Side-chain substitutions at a nanobody–antitoxin interface

The target was an antitoxin Xre/MbcA/ParS-like toxin-binding domain-containing protein from Actinomycetota, or possibly one domain of it. The site lay toward its C-terminal end, where helices and loops presented a mixture of charged, polar and aliphatic side chains. All structures and binding effects described here were predicted by computation, and none was measured.

Target sequence: MSTQSTIARGDLRAYEESVRLATPELVERLRDLLGAKLVAYLGSVQETRAVRQWADVDDARTPSTDVVNRLRMAYRIAALLRGKDSAAVVQAWFQGMNPRLDDVAPARLLREGDLEQVGPSILAAARAFAAAG

Starting binder, a nanobody of 121 residues: DVQLQESGGGSVQAGGSLTLSCTASGLTYRIYIMGWYRQAPGKERELIATILRSGIANYKDSVQGRFIITRDNTGDNTKSTVTLQMNRLKPEDTAVYYCNTFELGSKTTTWGQGTRVTVSS

Computed backbone of the complex, before any changes:
Amino acid sequence: MSTQSTIARGDLRAYEESVRLATPELVERLRDLLGAKLVAYLGSVQETRAVRQWADVDDARTPSTDVVNRLRMAYRIAALLRGKDSAAVVQAWFQGMNPRLDDVAPARLLREGDLEQVGPSILAAARAFAAAG
Amino acid sequence: DVQLQESGGGSVQAGGSLTLSCTASGLTYRIYIMGWYRQAPGKERELIATILRSGIANYKDSVQGRFIITRDNTGDNTKSTVTLQMNRLKPEDTAVYYCNTFELGSKTTTWGQGTRVTVSS
Repeated sequence: MSTQSTIARGDLRAYEESVRLATPELVERLRDLLGAKLVAYLGSVQETRAVRQWADVDDARTPSTDVVNRLRMAYRIAALLRGKDSAAVVQAWFQGMNPRLDDVAPARLLREGDLEQVGPSILAAARAFAAAG
Repeated sequence: DVQLQESGGGSVQAGGSLTLSCTASGLTYRIYIMGWYRQAPGKERELIATILRSGIANYKDSVQGRFIITRDNTGDNTKSTVTLQMNRLKPEDTAVYYCNTFELGSKTTTWGQGTRVTVSS
């Protein structure tokens, strides 16, 4: 199995999960991958209590559609990278300045960018990282 | 304020080439992502290419391999010129083409006025 084939299959699985999961489970799994603080940052909230409330199936505190879309993209990326690297490495990747992304951290682009414009660039950077390792 | 000047549109036969240019001026130290969009008659505007300050580009599948976007930053990064080289043009590429900038942080988008491209069969 080539490195490119393994990454492509991992990305497909991550994409399918990101589309299939309901918001509470998406947030729960994303929190397990990235930690509550990083999920709060991605969701443009200051406190991790909001993240806990998003993940609570019994208390339907749903983020905006825009935030949900950003969290789905973050999940797709995090799940792809987690297939090859530890959670700590994945979290460091999201937060570090990335030369493939104009020296902007992937988490900042996911939070602040026009997702249609930057999403493909962030995915390409993630695939490059997965391939290098 | 960011201002955009587009040029290079026109008419061409199928299989031909055109080059579009977009100069953004009034840029600051902030990060600006630039892109080309197009709008065919009766259709919604669609993103076809995106380019980062560093020159890293992404393309919509329908133009991948035929269109090349490049970016040249000048004037202490107060200006950027983005070029879209369009090759092997098809009648389906007929549209008004728009350049834009997106300022990271402020989330401010500035649009060009558009330049028409007509590809005749």

Numbering ran sequentially along each chain, without an antibody scheme. In the starting model, the binder's CDR2 loop lay against target R100, L101, D102, P120 and S121, while CDR3 covered target V104, R108, L109 and E112 to D114. Binder I33, Y37, L47, T50 and N100 surrounded target Q117. Each variant was made from the current lead, initially this design, and compared with it.

The G105→L form of the binder was predicted to grip the target far less tightly. The CDR3 glycine had only grazed target R108 and E112, and with leucine no reliable complex emerged. A hydrophobic side chain may have suited these charged neighbours poorly.

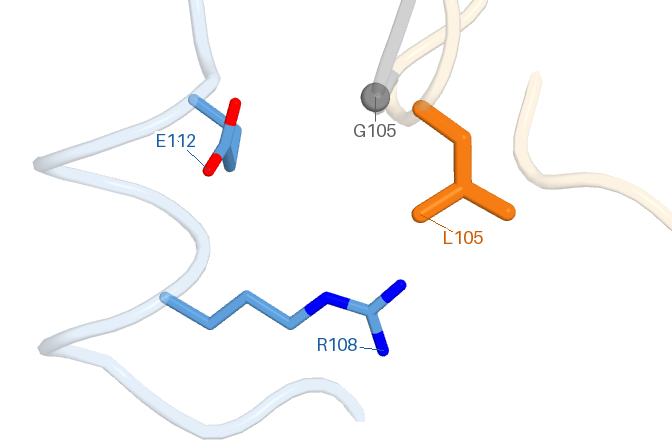
G105→L beside target R108 and E112, with the old residue in gray, the new in orange and target residues in blue. Here and below, any dashes link polar atoms that lie close in one sampled model; the description keeps to bonds found in a majority of the models.

G35→A + T50→R + G105→R gave what was expected to be a much poorer binder. Binder T50 had rested against target Q117, with G35 at the edge of contact. The variant could not be placed with confidence; crowding around Q117 was plausible, but no substitution could be blamed individually.

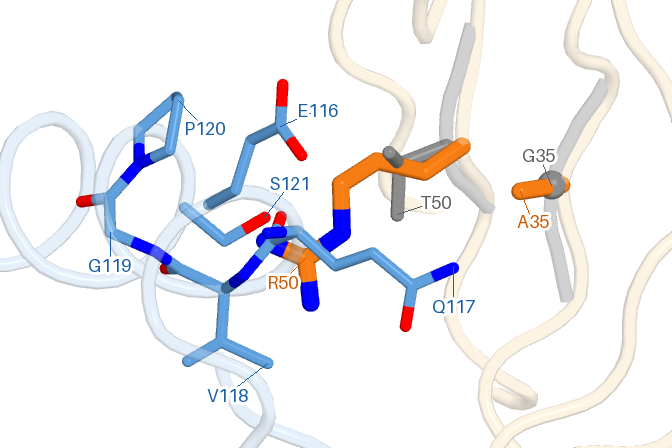
T50→R and G35→A laid onto the earlier pose, near target E116 to S121.

The computed outcome of S54→N + L104→Q was a large loss of binding. Binder S54 had hydrogen-bonded to target D102, while binder L104 had nestled against target V104, R108, L109 and E112. No dependable pose remained. Glutamine may have matched the aliphatic parts of that patch poorly, although the CDR2 substitution could also have contributed.

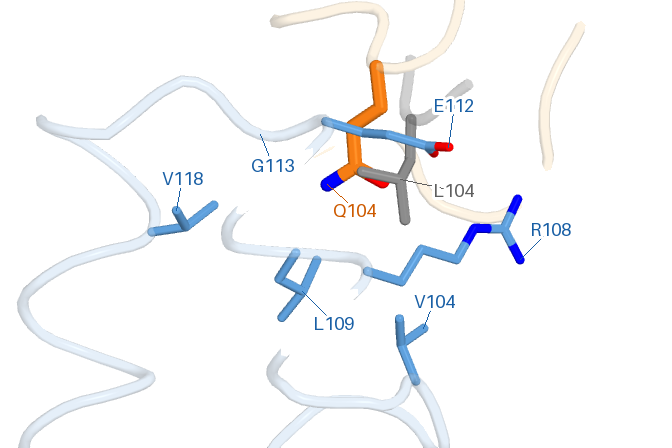
L104→Q among target V104, R108, L109 and E112.

For T50→S + R53→S + L104→R, the predicted verdict was strongly detrimental, and the binding mode was unresolved. The substitutions altered binder residues that had met target Q117, D102 and the L109 patch, respectively. Arginine at binder position 104 might have repelled target R108, but its effect was not isolated.

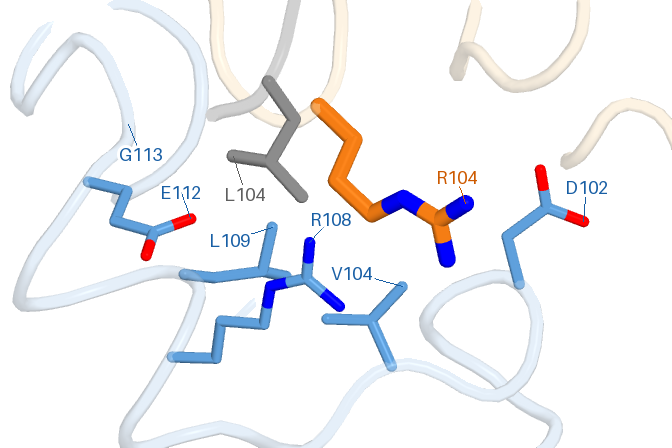
L104→R beside target V104, R108, L109 and E112.

Against the current lead, R53→L + F102→Y was predicted to be worse. Binder L53 kept its main-chain hydrogen bond to target D102 but lacked the arginine's bond to that residue's backbone. Binder Y102 still lay on target G113 and D114 and bonded to the backbone of target E112, and binder G105 also gained a bond to E112. The added bonds did not rescue the pair, and the starting design was retained.

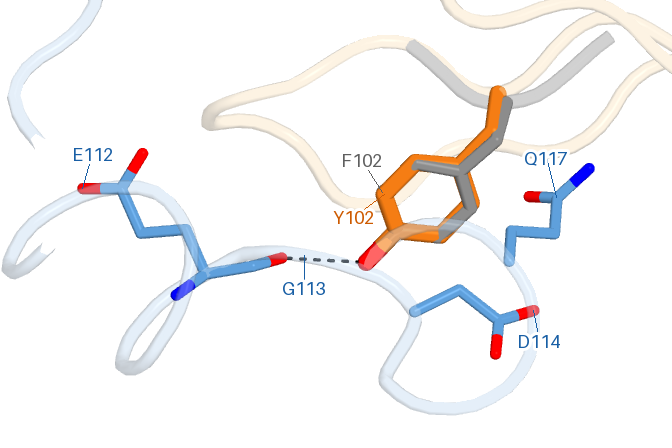
F102→Y beside target E112, G113, D114 and Q117.

The N58→V + G105→S form was predicted to hold the target more tightly and became the current lead. In CDR2, V58 stayed against target P120 while giving up the asparagine's hydrogen bond to target S121. In CDR3, S105 formed a hydrogen bond to target R108. Either a nonpolar partner for the proline ring or the new polar contact could have accounted for the gain.

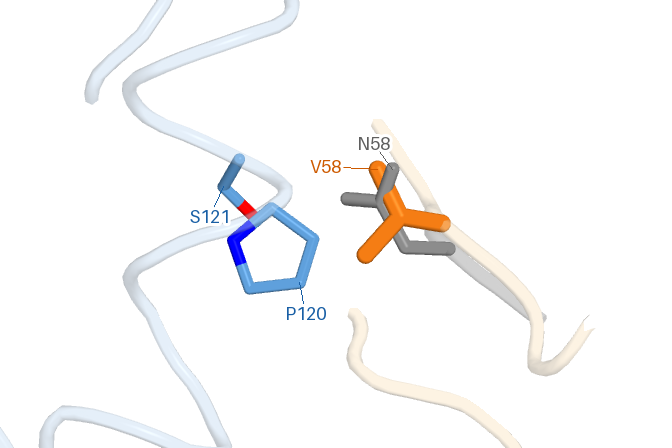
N58→V beside target P120 and S121.

With L52→Y + R53→M, the nanobody was expected to be a poorer binder than the current lead. Binder Y52 kept the leucine's contacts with target L101 and D102 and added a hydrogen bond to S121; binder M53 retained the backbone bond to D102 and leaned against it. However, binder I33, T50 and I56 lost interactions with target V118, the Q117 backbone and R100, respectively, suggesting that the new contacts came at their neighbours' expense.

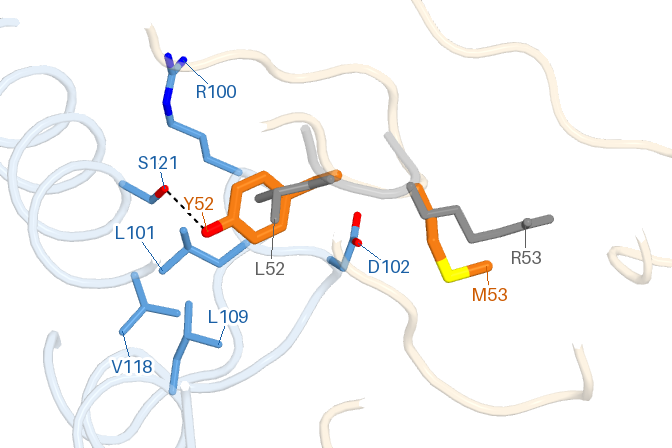
L52→Y and R53→M near target R100, L101, D102 and S121.

The modelled result of L104→Y was a large loss of binding. Leucine had fitted against target V104, R108, L109 and E112, whereas tyrosine yielded no credible complex. Together with the glutamine and arginine variants, this single substitution suggested that the patch preferred a moderately sized aliphatic side chain.

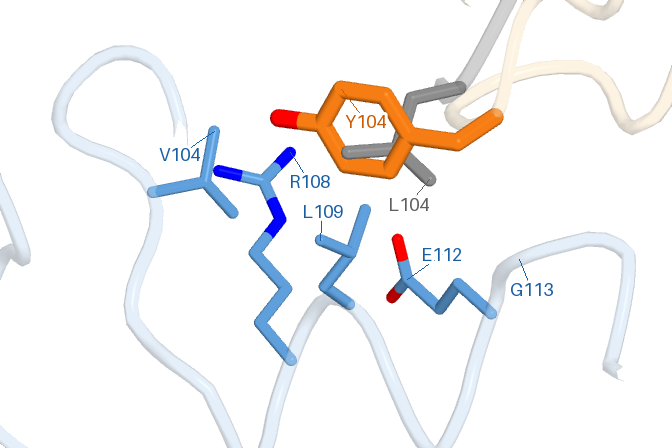
L104→Y among target V104, R108, L109 and E112.

On its own, F102→Y was computed to be beneficial and was carried forward. The ring remained on target G113 and D114, and the residue gained a hydrogen bond to the backbone of target E112, presumably through its hydroxyl. This pointed to R53→L as the likelier liability in the earlier pair, although the background had since changed.

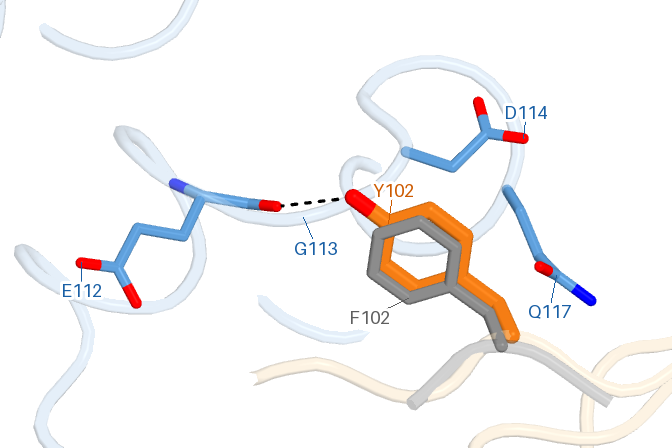
F102→Y near target E112, G113 and D114.

Relative to the current lead, I56→L + Y102→F + S105→R was predicted to be better, and it took over that role. Binder position 56 exchanged contact with target R100 for S121. Binder F102 gave up the tyrosine's hydrogen bond, and R105 lost the serine's bond without finding a stable partner. Elsewhere, binder I31 and L47 gained contact with target D102 and E116, respectively, and binder S54 traded its side-chain bond to D102 for one to the target R100 backbone. Binder I33 left target V118, and T50 lost its bond to the target Q117 backbone. These mixed changes did not clearly explain the gain.

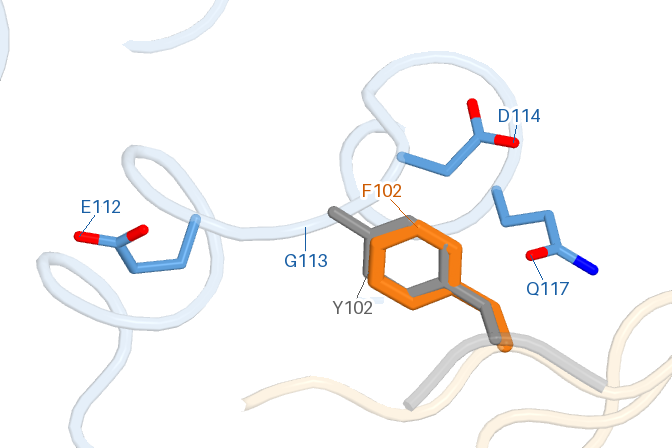
Y102→F beside target E112, G113, D114 and Q117.

The R53→K + S54→Y + K107→L form was predicted to grip far less tightly. Binder positions 53 and 54, previously bonded to target D102 and R100, no longer held steady contacts. Binder L107 touched target E112 and G113 but could not replace the lysine's salt bridge to E112. The pose shifted, perhaps because both loops had lost polar anchors, and a new salt bridge from binder R30 to target D102 did not compensate.

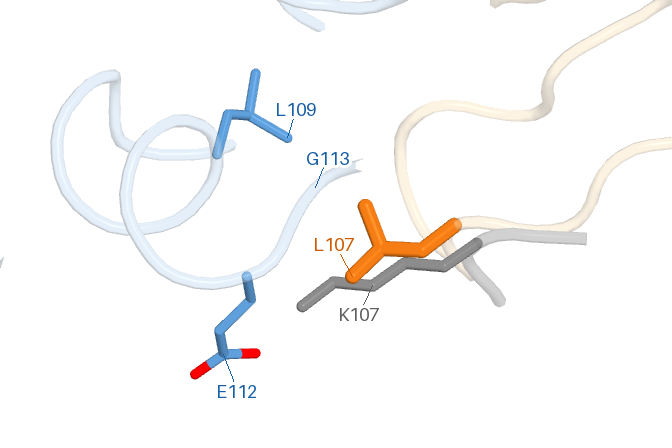
K107→L near target L109, E112 and G113, with the old binder laid onto the new pose.

The reversion V58→N was expected to make a much poorer binder. Asparagine still touched target P120 and restored the hydrogen bond to S121. Binder Y37 and S54 also gained bonds, to target Q117 and D102, although S54 no longer rested on target R100. This isolated the value of valine, possibly because burying an amide beside proline cost more in lost hydration than the bonds returned.

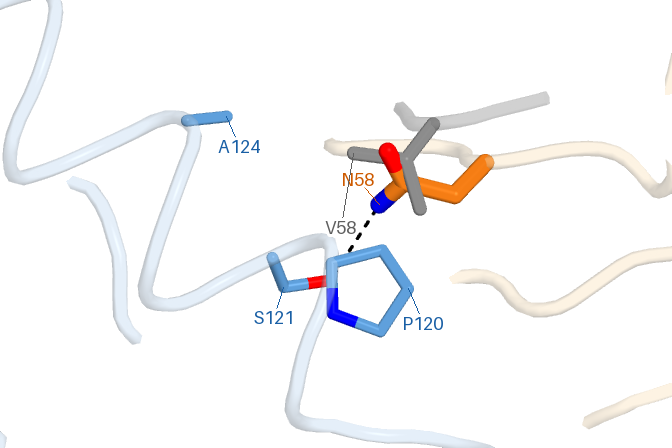
V58→N beside target P120, S121 and A124.

The predicted consequence of N100→D + F102→L + K107→Q was a large loss of binding, with no trustworthy pose. These CDR3 residues had supplied a hydrogen bond to target Q117, an aromatic face over G113 and D114, and the salt bridge to E112. A more negative loop may have been ill suited to this acidic stretch, but the three effects were inseparable.

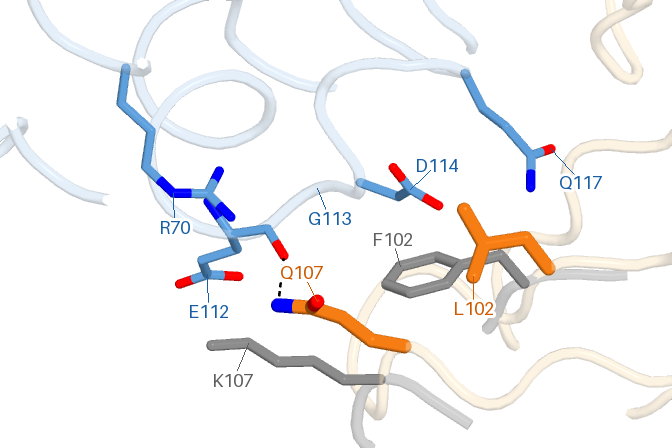
F102→L and K107→Q near target R70, E112, G113 and D114.

For G35→N + S54→H + K107→G, the computed verdict was strongly detrimental, and the binder's placement was uncertain. Larger side chains replaced small residues near target Q117 and the R100 to D102 loop, while glycine removed the charge paired with target E112. Crowding, the missing salt bridge or both could have been responsible.

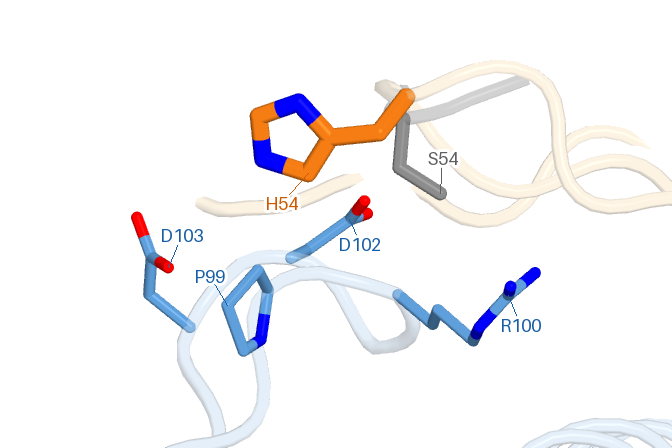
S54→H laid onto the earlier pose, near target P99, R100, D102 and D103.

Compared with the current lead, I33→L was predicted to be far worse. The CDR1 leucine kept contact with target Q117 and added V118. Binder Y32 newly engaged target L101 and D102, but binder I31 left target D102 and V104, and binder L47 left Q117. Merely moving a side-chain branch thus appeared to disturb the surrounding fit.

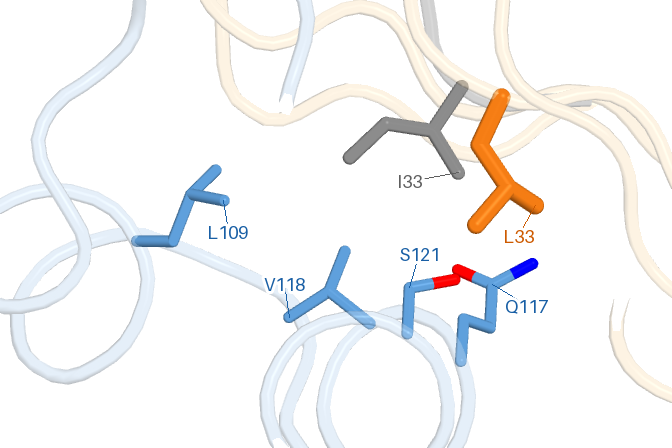
I33→L beside target L109, Q117, V118 and S121.

The I31→H + V58→M + K107→F form was modelled as gripping much less tightly. Binder H31 gained a backbone bond to target D102 but lost target V104. Binder M58 extended beyond target P120 to L123, A124 and R127, while binder F107 lay against target L109, E112 and G113 without a salt bridge. The pose moved, and binder I33, L47 and T50 all ceased to pack against target Q117, a loss that may have outweighed the added contacts.

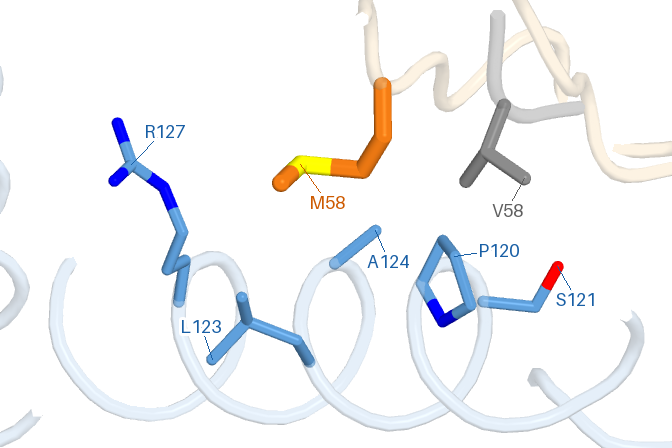
V58→M near target P120, L123, A124 and R127.

The best design overall carried I56→L + N58→V + G105→R, with position 102 returned to phenylalanine. It was predicted to bind far better than the starting nanobody, through a confidently modelled interface.

Final sequence: DVQLQESGGGSVQAGGSLTLSCTASGLTYRIYIMGWYRQAPGKERELIATILRSGLAVYKDSVQGRFIITRDNTGDNTKSTVTLQMNRLKPEDTAVYYCNTFELRSKTTTWGQGTRVTVSS

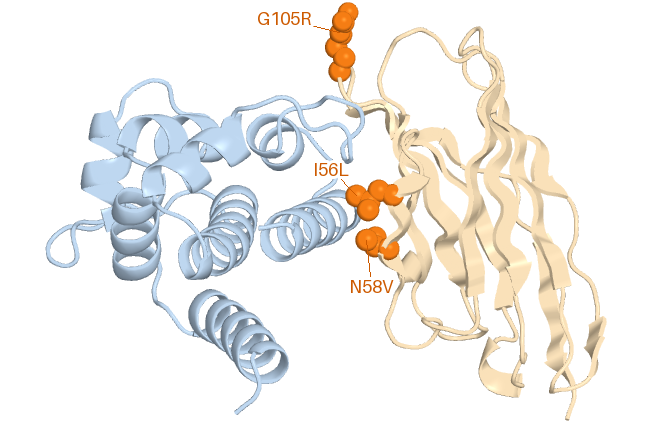
The final complex, with the target in pale blue, the binder in pale orange and side chains differing from the start as orange spheres.

The predictions most clearly favored aliphatic binder residues of particular shapes: I33 against target Q117, V58 against target P120, and L104 against target V104 and L109. Combined substitutions gave less direct support for binder R53 and a small S54 at the target D102 loop, T50 and N100 around target Q117, and a positive K107 opposite target E112. Binder position 102 suited an aromatic ring, with tyrosine preferred when tested alone, while L56 and R105 were favored only as part of a set. The predictions argued against polar or bulky replacements for binder L104, leucine at binder positions 33 or 105, asparagine at 58, and extra contacts obtained by disturbing the fit around target Q117.